Biochemist: What is the starting design, and how does it sit? The target is a DinB-like domain-containing protein from Bacillales: MQDYLFDQLRFVRQVTLHITQDIDESQADLIPEGYHNNIRWNLGHIYLVQEQFAFYHAGEPMQIPDGYRELFGSGTRPSGQTLSPPALTELRQLLSEQPDRIRERLDNRLDEVVRNPLTIHSLSLRTVREFLTLNLYHEGQHGQAIKSLKKRAEAVAR

The binder is a 94-residue minibinder: SELPERVRNSPQFQRFKDFLEKNFGDKYSAERFLSVVAEAVEKGLTLNELAGYLDKHYPGPFIEAELVLEDPDEFEDIFWDLWDEVERVFEELQ

Structural biologist: Every structure and binding outcome here is computed, not measured. The binder mainly uses its fourth and fifth helices. From the fourth, Glu66 and Leu67 meet the target's helices, Asp55 forms a salt bridge with target Arg69, and Phe62 rests on the target's Ser74–Gly75 loop. From the fifth, Asp77 and Trp80 reach target His36 and Arg77. Each step alters the binder and is compared with the reference, the best design so far.

Biochemist: Pro59, in the fourth helix, has no stable target contact. Does Pro59Gly give better affinity?

Structural biologist: Yes, predicted affinity is better, and this becomes the reference. Gly59 only grazes target Ser74, which explains little. Removing proline's rigid ring may let the backbone settle.

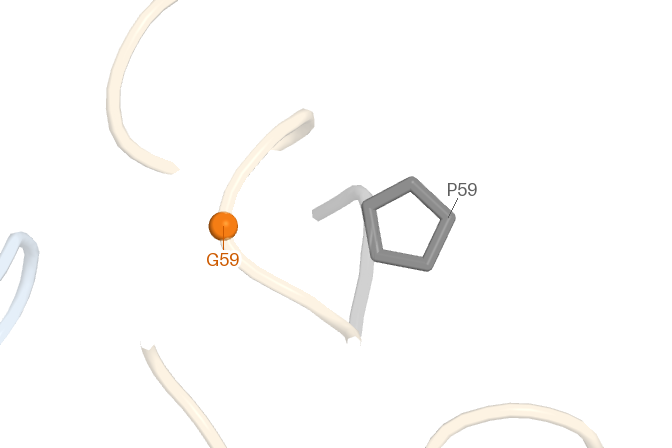
Pro59Gly, with the old binder overlaid on the new pose and no target residue near enough to draw; close-ups show old side chains gray, new ones orange and target residues blue. Only one of the repeated predictions is pictured each time, with dashes for its possible hydrogen bonds; a bond that most other predictions lack is treated as absent in the text.

Biochemist: Leu67 nestles against target Ile120, Leu134, Tyr137 and His138. Which way would Leu67His move binding?

Structural biologist: Sharply downward in the prediction, with no reliable pose to read contacts from. A polar ring probably suits this largely hydrophobic patch poorly.

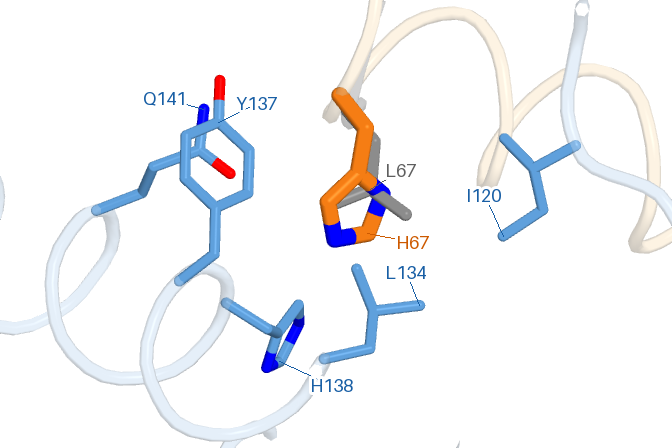
Leu67His with target Ile120, Leu134, Tyr137, His138 and Gln141.

Biochemist: Phe79, in the fifth helix, brushes target Gly75. Is Phe79Tyr enhancing, neutral or detrimental?

Structural biologist: Enhancing, as modelled, so it joins the reference. Tyr79 now packs against Gly75, while binder Glu64 gains contact with target His121 and binder Glu76 hydrogen-bonds to target His36. The longer side chain may reach the loop better.

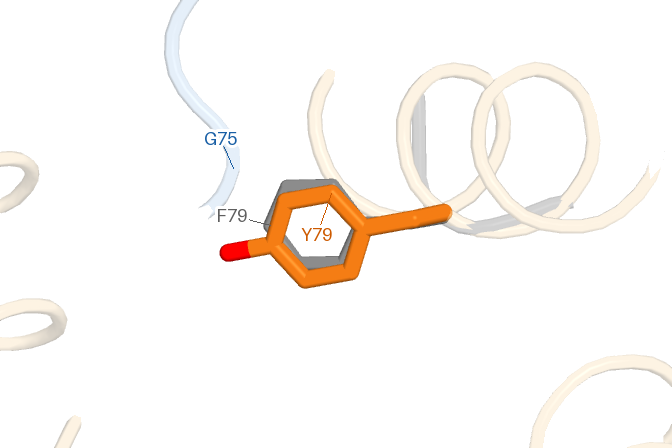
Phe79Tyr beside target Gly75.

Biochemist: Binder Asp77 hydrogen-bonds to target His36. Should I expect Asp77Asn to boost binding?

Structural biologist: No, expect a decline. Asn77 keeps the hydrogen bond, so the missing charge may matter, perhaps because target Arg77 is nearby.

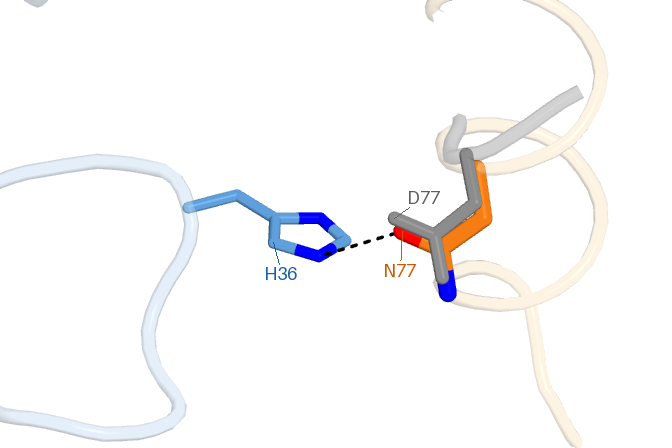
Asp77Asn beside target His36.

Biochemist: Trp80 lies against target His36 and Arg77 and hydrogen-bonds to the Gly75 backbone. Does Trp80Leu improve affinity?

Structural biologist: No, predicted affinity is poorer. Leu80 still touches His36 and Arg77 but loses the hydrogen bond. Binder Glu76 gains packing on target His36, while binder Asp73 loses it and binder Glu66 stops packing on target His45. Leucine may cover these loops less well than a flat ring.

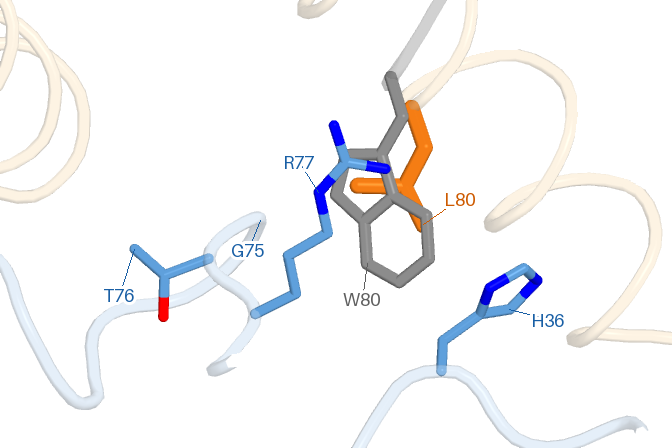
Trp80Leu with target His36, Gly75, Thr76 and Arg77.

Biochemist: Glu49, in the fourth helix, only skims target Glu70. Where would Glu49Leu take binding?

Structural biologist: Downward, the prediction says. Leu49 skims Glu70 too, so the contacts leave this unexplained.

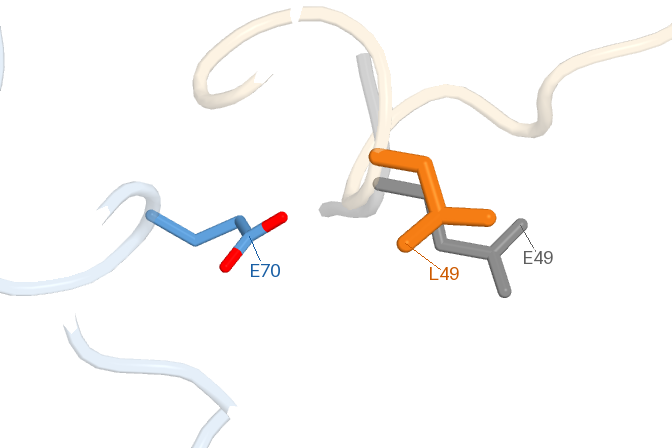
Glu49Leu near target Glu70.

Biochemist: Back to binder Asp77 and its bond to target His36. How would you classify Asp77Ser?

Structural biologist: Strongly detrimental to predicted binding. Ser77 holds no lasting contact. Binder Trp80 picks up target Thr76 but loses its bond to Gly75, and binder Glu76 loses its bond to His36. Serine lacks both aspartate's charge and its reach, which may be why it costs more than asparagine.

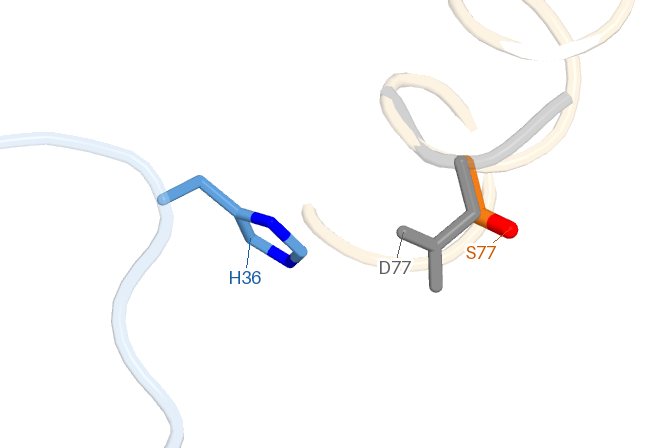
Asp77Ser near target His36.

Biochemist: Asp55 salt-bridges target Arg69, packs on it and Gly73, and hydrogen-bonds to the Ser74 backbone. Is a boost likely from Asp55Gln?

Structural biologist: No, a decline is predicted. Gln55 makes only glancing contact with Arg69 and Ser74. A short carboxylate seems suited to serving both the arginine and the backbone, whereas glutamine is longer and uncharged.

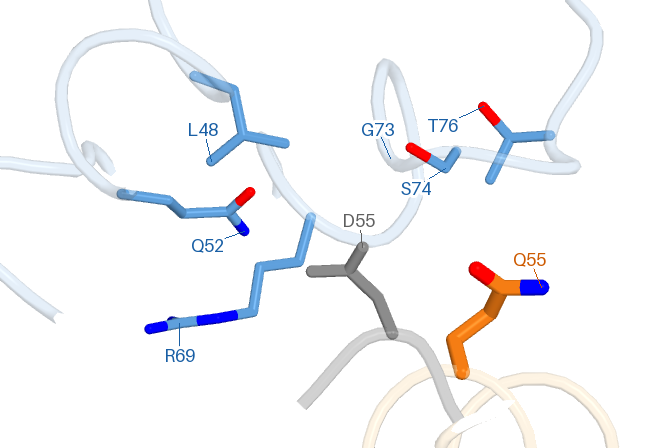
Asp55Gln with target Gln52, Arg69, Gly73 and Ser74.

Biochemist: In the fourth helix, Ala51 has no regular partner and Lys56 leans on target Arg69. Do Ala51Asp and Lys56Glu together give better affinity?

Structural biologist: No, much poorer computed affinity. Neither new residue keeps a target contact. Binder Asp55 loses its bond to target Ser74, and binder Ile63 and Glu64 leave target Val49 and His121. The helix may shift, but this step cannot assign blame to either swap.

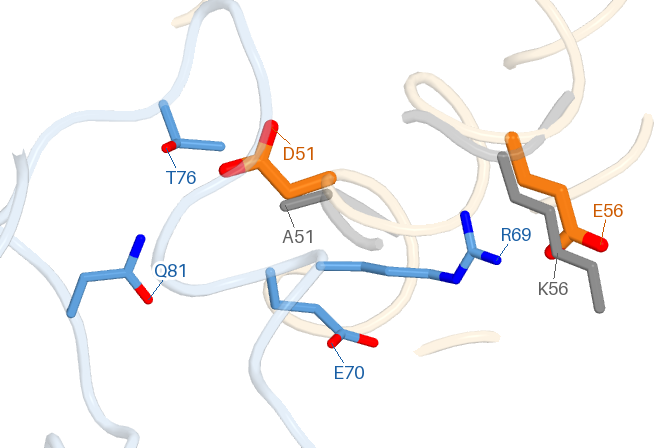
Ala51Asp and Lys56Glu with target Arg69, Glu70, Thr76 and Gln81.

Biochemist: Glu66 hydrogen-bonds to target His45, His138 and His142, and through its backbone to Gln141. Which direction would binding go with Glu66Asp?

Structural biologist: Most likely downward, as modelled. Asp66 retains His142 and Gln141 but loses His45 and His138. The charge is unchanged, so glutamate's extra length probably lets it span the histidine cluster.

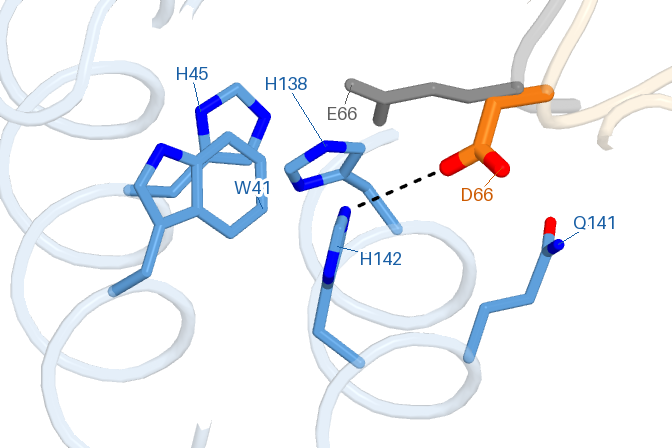
Glu66Asp with target His45, His138, Gln141 and His142.

Biochemist: Take Glu49, at the edge of target Glu70, and Asp55, bonded to target Arg69 and Ser74. How do Glu49Phe and Asp55Leu rate together?

Structural biologist: Highly detrimental in the prediction. Phe49 finds no partner, and Leu55 just grazes target Ser74 and Thr76. Binder Asp77 gains a salt bridge to target Arg77, but binder Ile63, Leu67 and Glu76 lose their contacts with target Val49, Leu134 and His36, respectively. Losing Asp55's polar bonds plausibly contributes, though the swaps aren't separated.

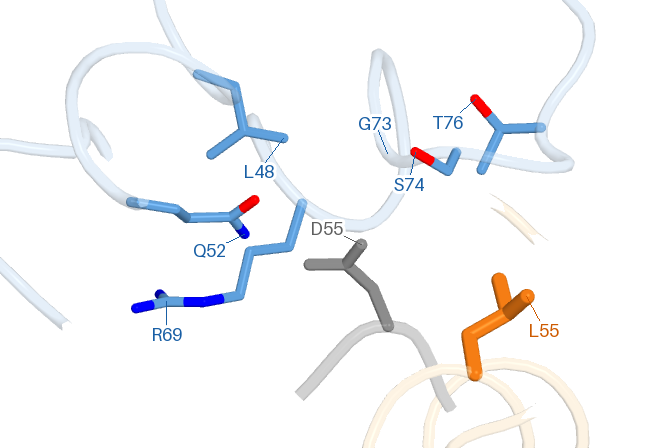
Asp55Leu with target Gln52, Arg69, Ser74 and Thr76.

Biochemist: Glu76, in the fifth helix, hydrogen-bonds to target His36. Should Glu76Asp boost binding?

Structural biologist: No, expect a drop. Asp76 hardly reaches His36, suggesting the side chain is too short.

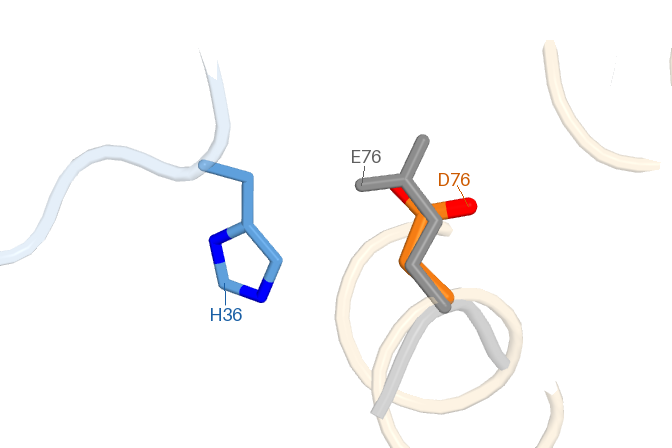
Glu76Asp near target His36.

Biochemist: Gly52, in the fourth helix, lightly touches target Arg69 and Glu70. Does Gly52Ile raise affinity?

Structural biologist: No, predicted affinity is far poorer. Ile52 packs on Glu70 and binder Trp80 gains target Thr76, but binder Asp55, Ile63 and Glu64 lose their holds on target Ser74, Val49 and His121. The branched side chain probably wedges the helix away.

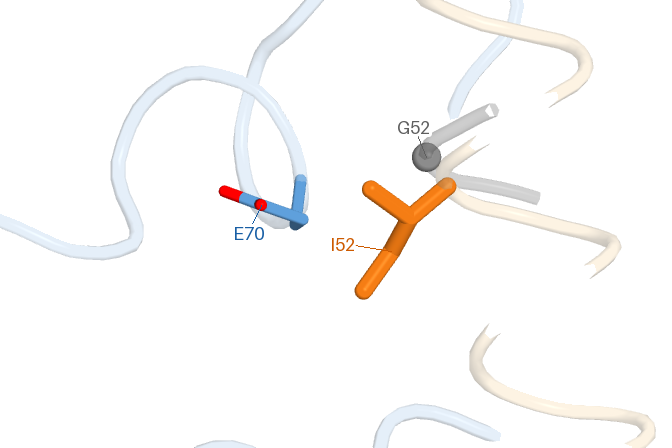
Gly52Ile beside target Glu70, with the old binder overlaid on the new pose.

Biochemist: Lys56 rests on target Arg69, and Trp80 contacts target His36, Gly75 and Arg77. Where would Lys56Glu with Trp80Phe send binding?

Structural biologist: Upward, by prediction, and both swaps enter the reference. Glu56 packs on Arg69, and Phe80 lies across target His36, Gly75, Thr76 and Arg77 without tryptophan's hydrogen bond. Binder Leu67 gains a backbone bond to target Tyr137. At target His36, binder Glu76 trades its hydrogen bond for packing and binder Asp73 lets go, while binder Glu64 stops packing on target His121. An acid beside arginine and a compact ring on the loops both make sense, but neither is tested alone, and Lys56Glu fared badly alongside Ala51Asp.

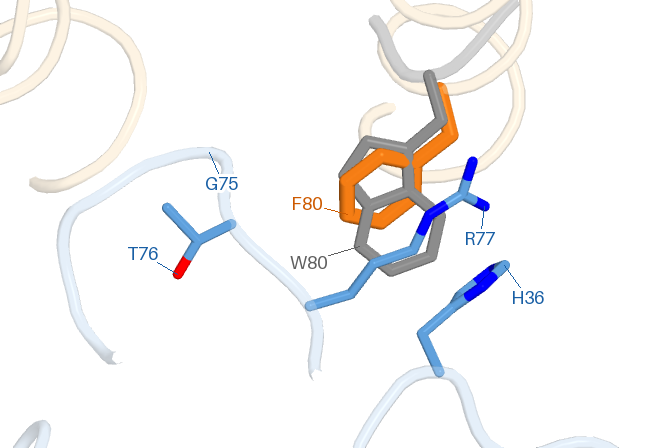
Trp80Phe with target His36, Gly75, Thr76 and Arg77.

Biochemist: Gly60, in the fourth helix, has no steady partner. Is Gly60Glu enhancing, neutral or detrimental?

Structural biologist: Severely detrimental, as computed. Glu60 merely brushes target Leu118, while binder Glu56, Glu76 and Phe80 lose their packing on target Arg69, His36 and Gly75. Glycine may permit a backbone shape or close approach that glutamate cannot.

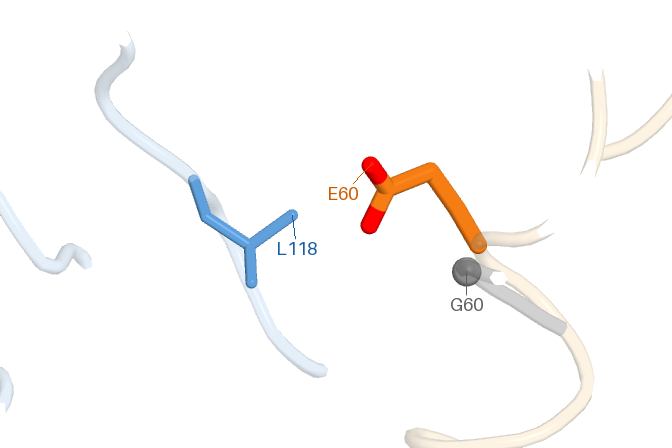
Gly60Glu near target Leu118.

Biochemist: Phe62 covers target Ser74 and Gly75. Would you expect a boost from Phe62Ser?

Structural biologist: No, expect a steep decline. Ser62 keeps Ser74 but loses Gly75. Glycine leaves the target's backbone exposed, a surface that a broad ring can probably cover far better than serine.

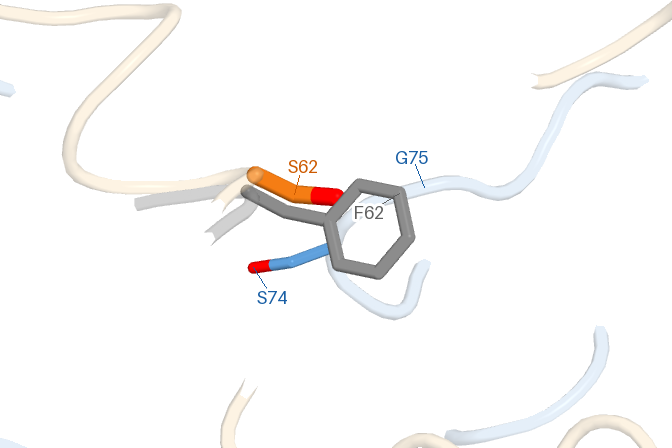
Phe62Ser with target Ser74 and Gly75.

Biochemist: Arg32, in the third helix, makes no lasting target contact. Does Arg32Glu improve affinity?

Structural biologist: No, predicted affinity is about equal, and the reference stands. Glu32 has no partner either, so the reversed charge probably goes unnoticed.

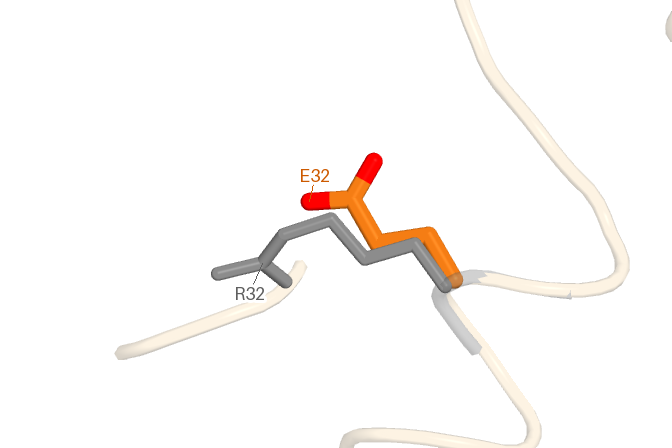
Arg32Glu, with no target residue near enough to draw.

Biochemist: Leu47, in the fourth helix, has no consistent contact with the target. Which way would Leu47Ile move binding?

Structural biologist: Probably nowhere; the prediction stays flat, so it isn't kept. Ile47 is chemically similar and also stays clear of the target.

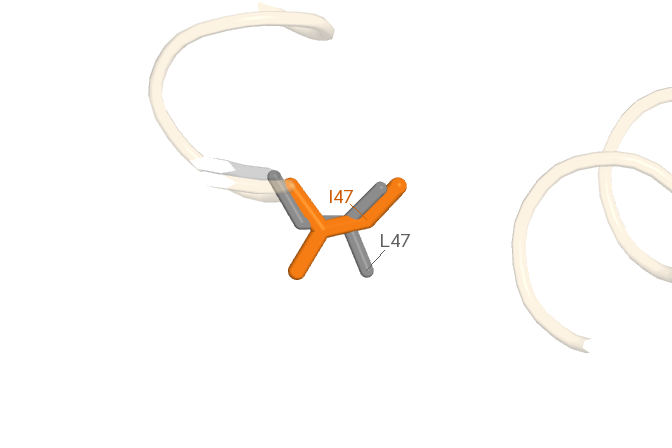
Leu47Ile, with no target residue close enough to show.

Biochemist: Which design comes out best overall?

Structural biologist: The one carrying Lys56Glu, Pro59Gly, Phe79Tyr and Trp80Phe. It has a confidently modelled interface and is predicted to bind far better than the start. Its sequence is: SELPERVRNSPQFQRFKDFLEKNFGDKYSAERFLSVVAEAVEKGLTLNELAGYLDEHYGGPFIEAELVLEDPDEFEDIYFDLWDEVERVFEELQ

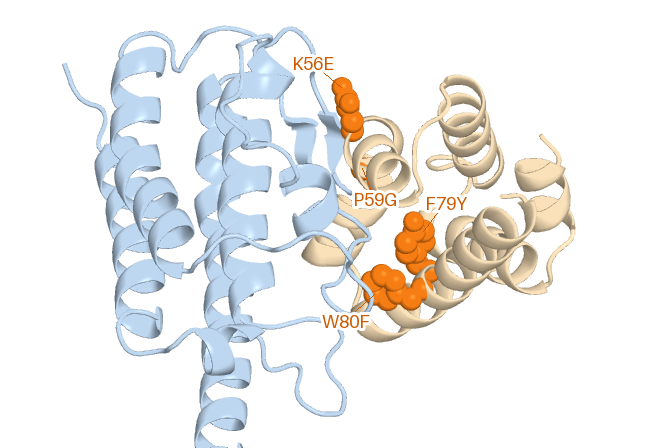
The final complex, with the target pale blue, the binder pale orange and side chains that differ from the start as orange spheres.

Biochemist: So what does this target want from a binder?

Structural biologist: The predictions favor a hydrophobic leucine at binder position 67 for the patch around target Ile120 and Leu134, and a full-length glutamate at 66 for target His45, His138 and His142. They favor aspartate at 55 for target Arg69 and Ser74, with Glu76 and Asp77 facing target His36. The target's Ser74–Arg77 loop appears to want aromatic rings: the binder's Phe62, Tyr79 and Phe80, the last supported only together with Glu56.

They also favor glycine at binder positions 52, 59 and 60, and keeping Glu49, though its role is unclear. Avoid shortening or neutralizing the interface acids, putting a polar ring into the hydrophobic patch, trading away the aromatics, or adding bulk where the fourth helix passes close to the target.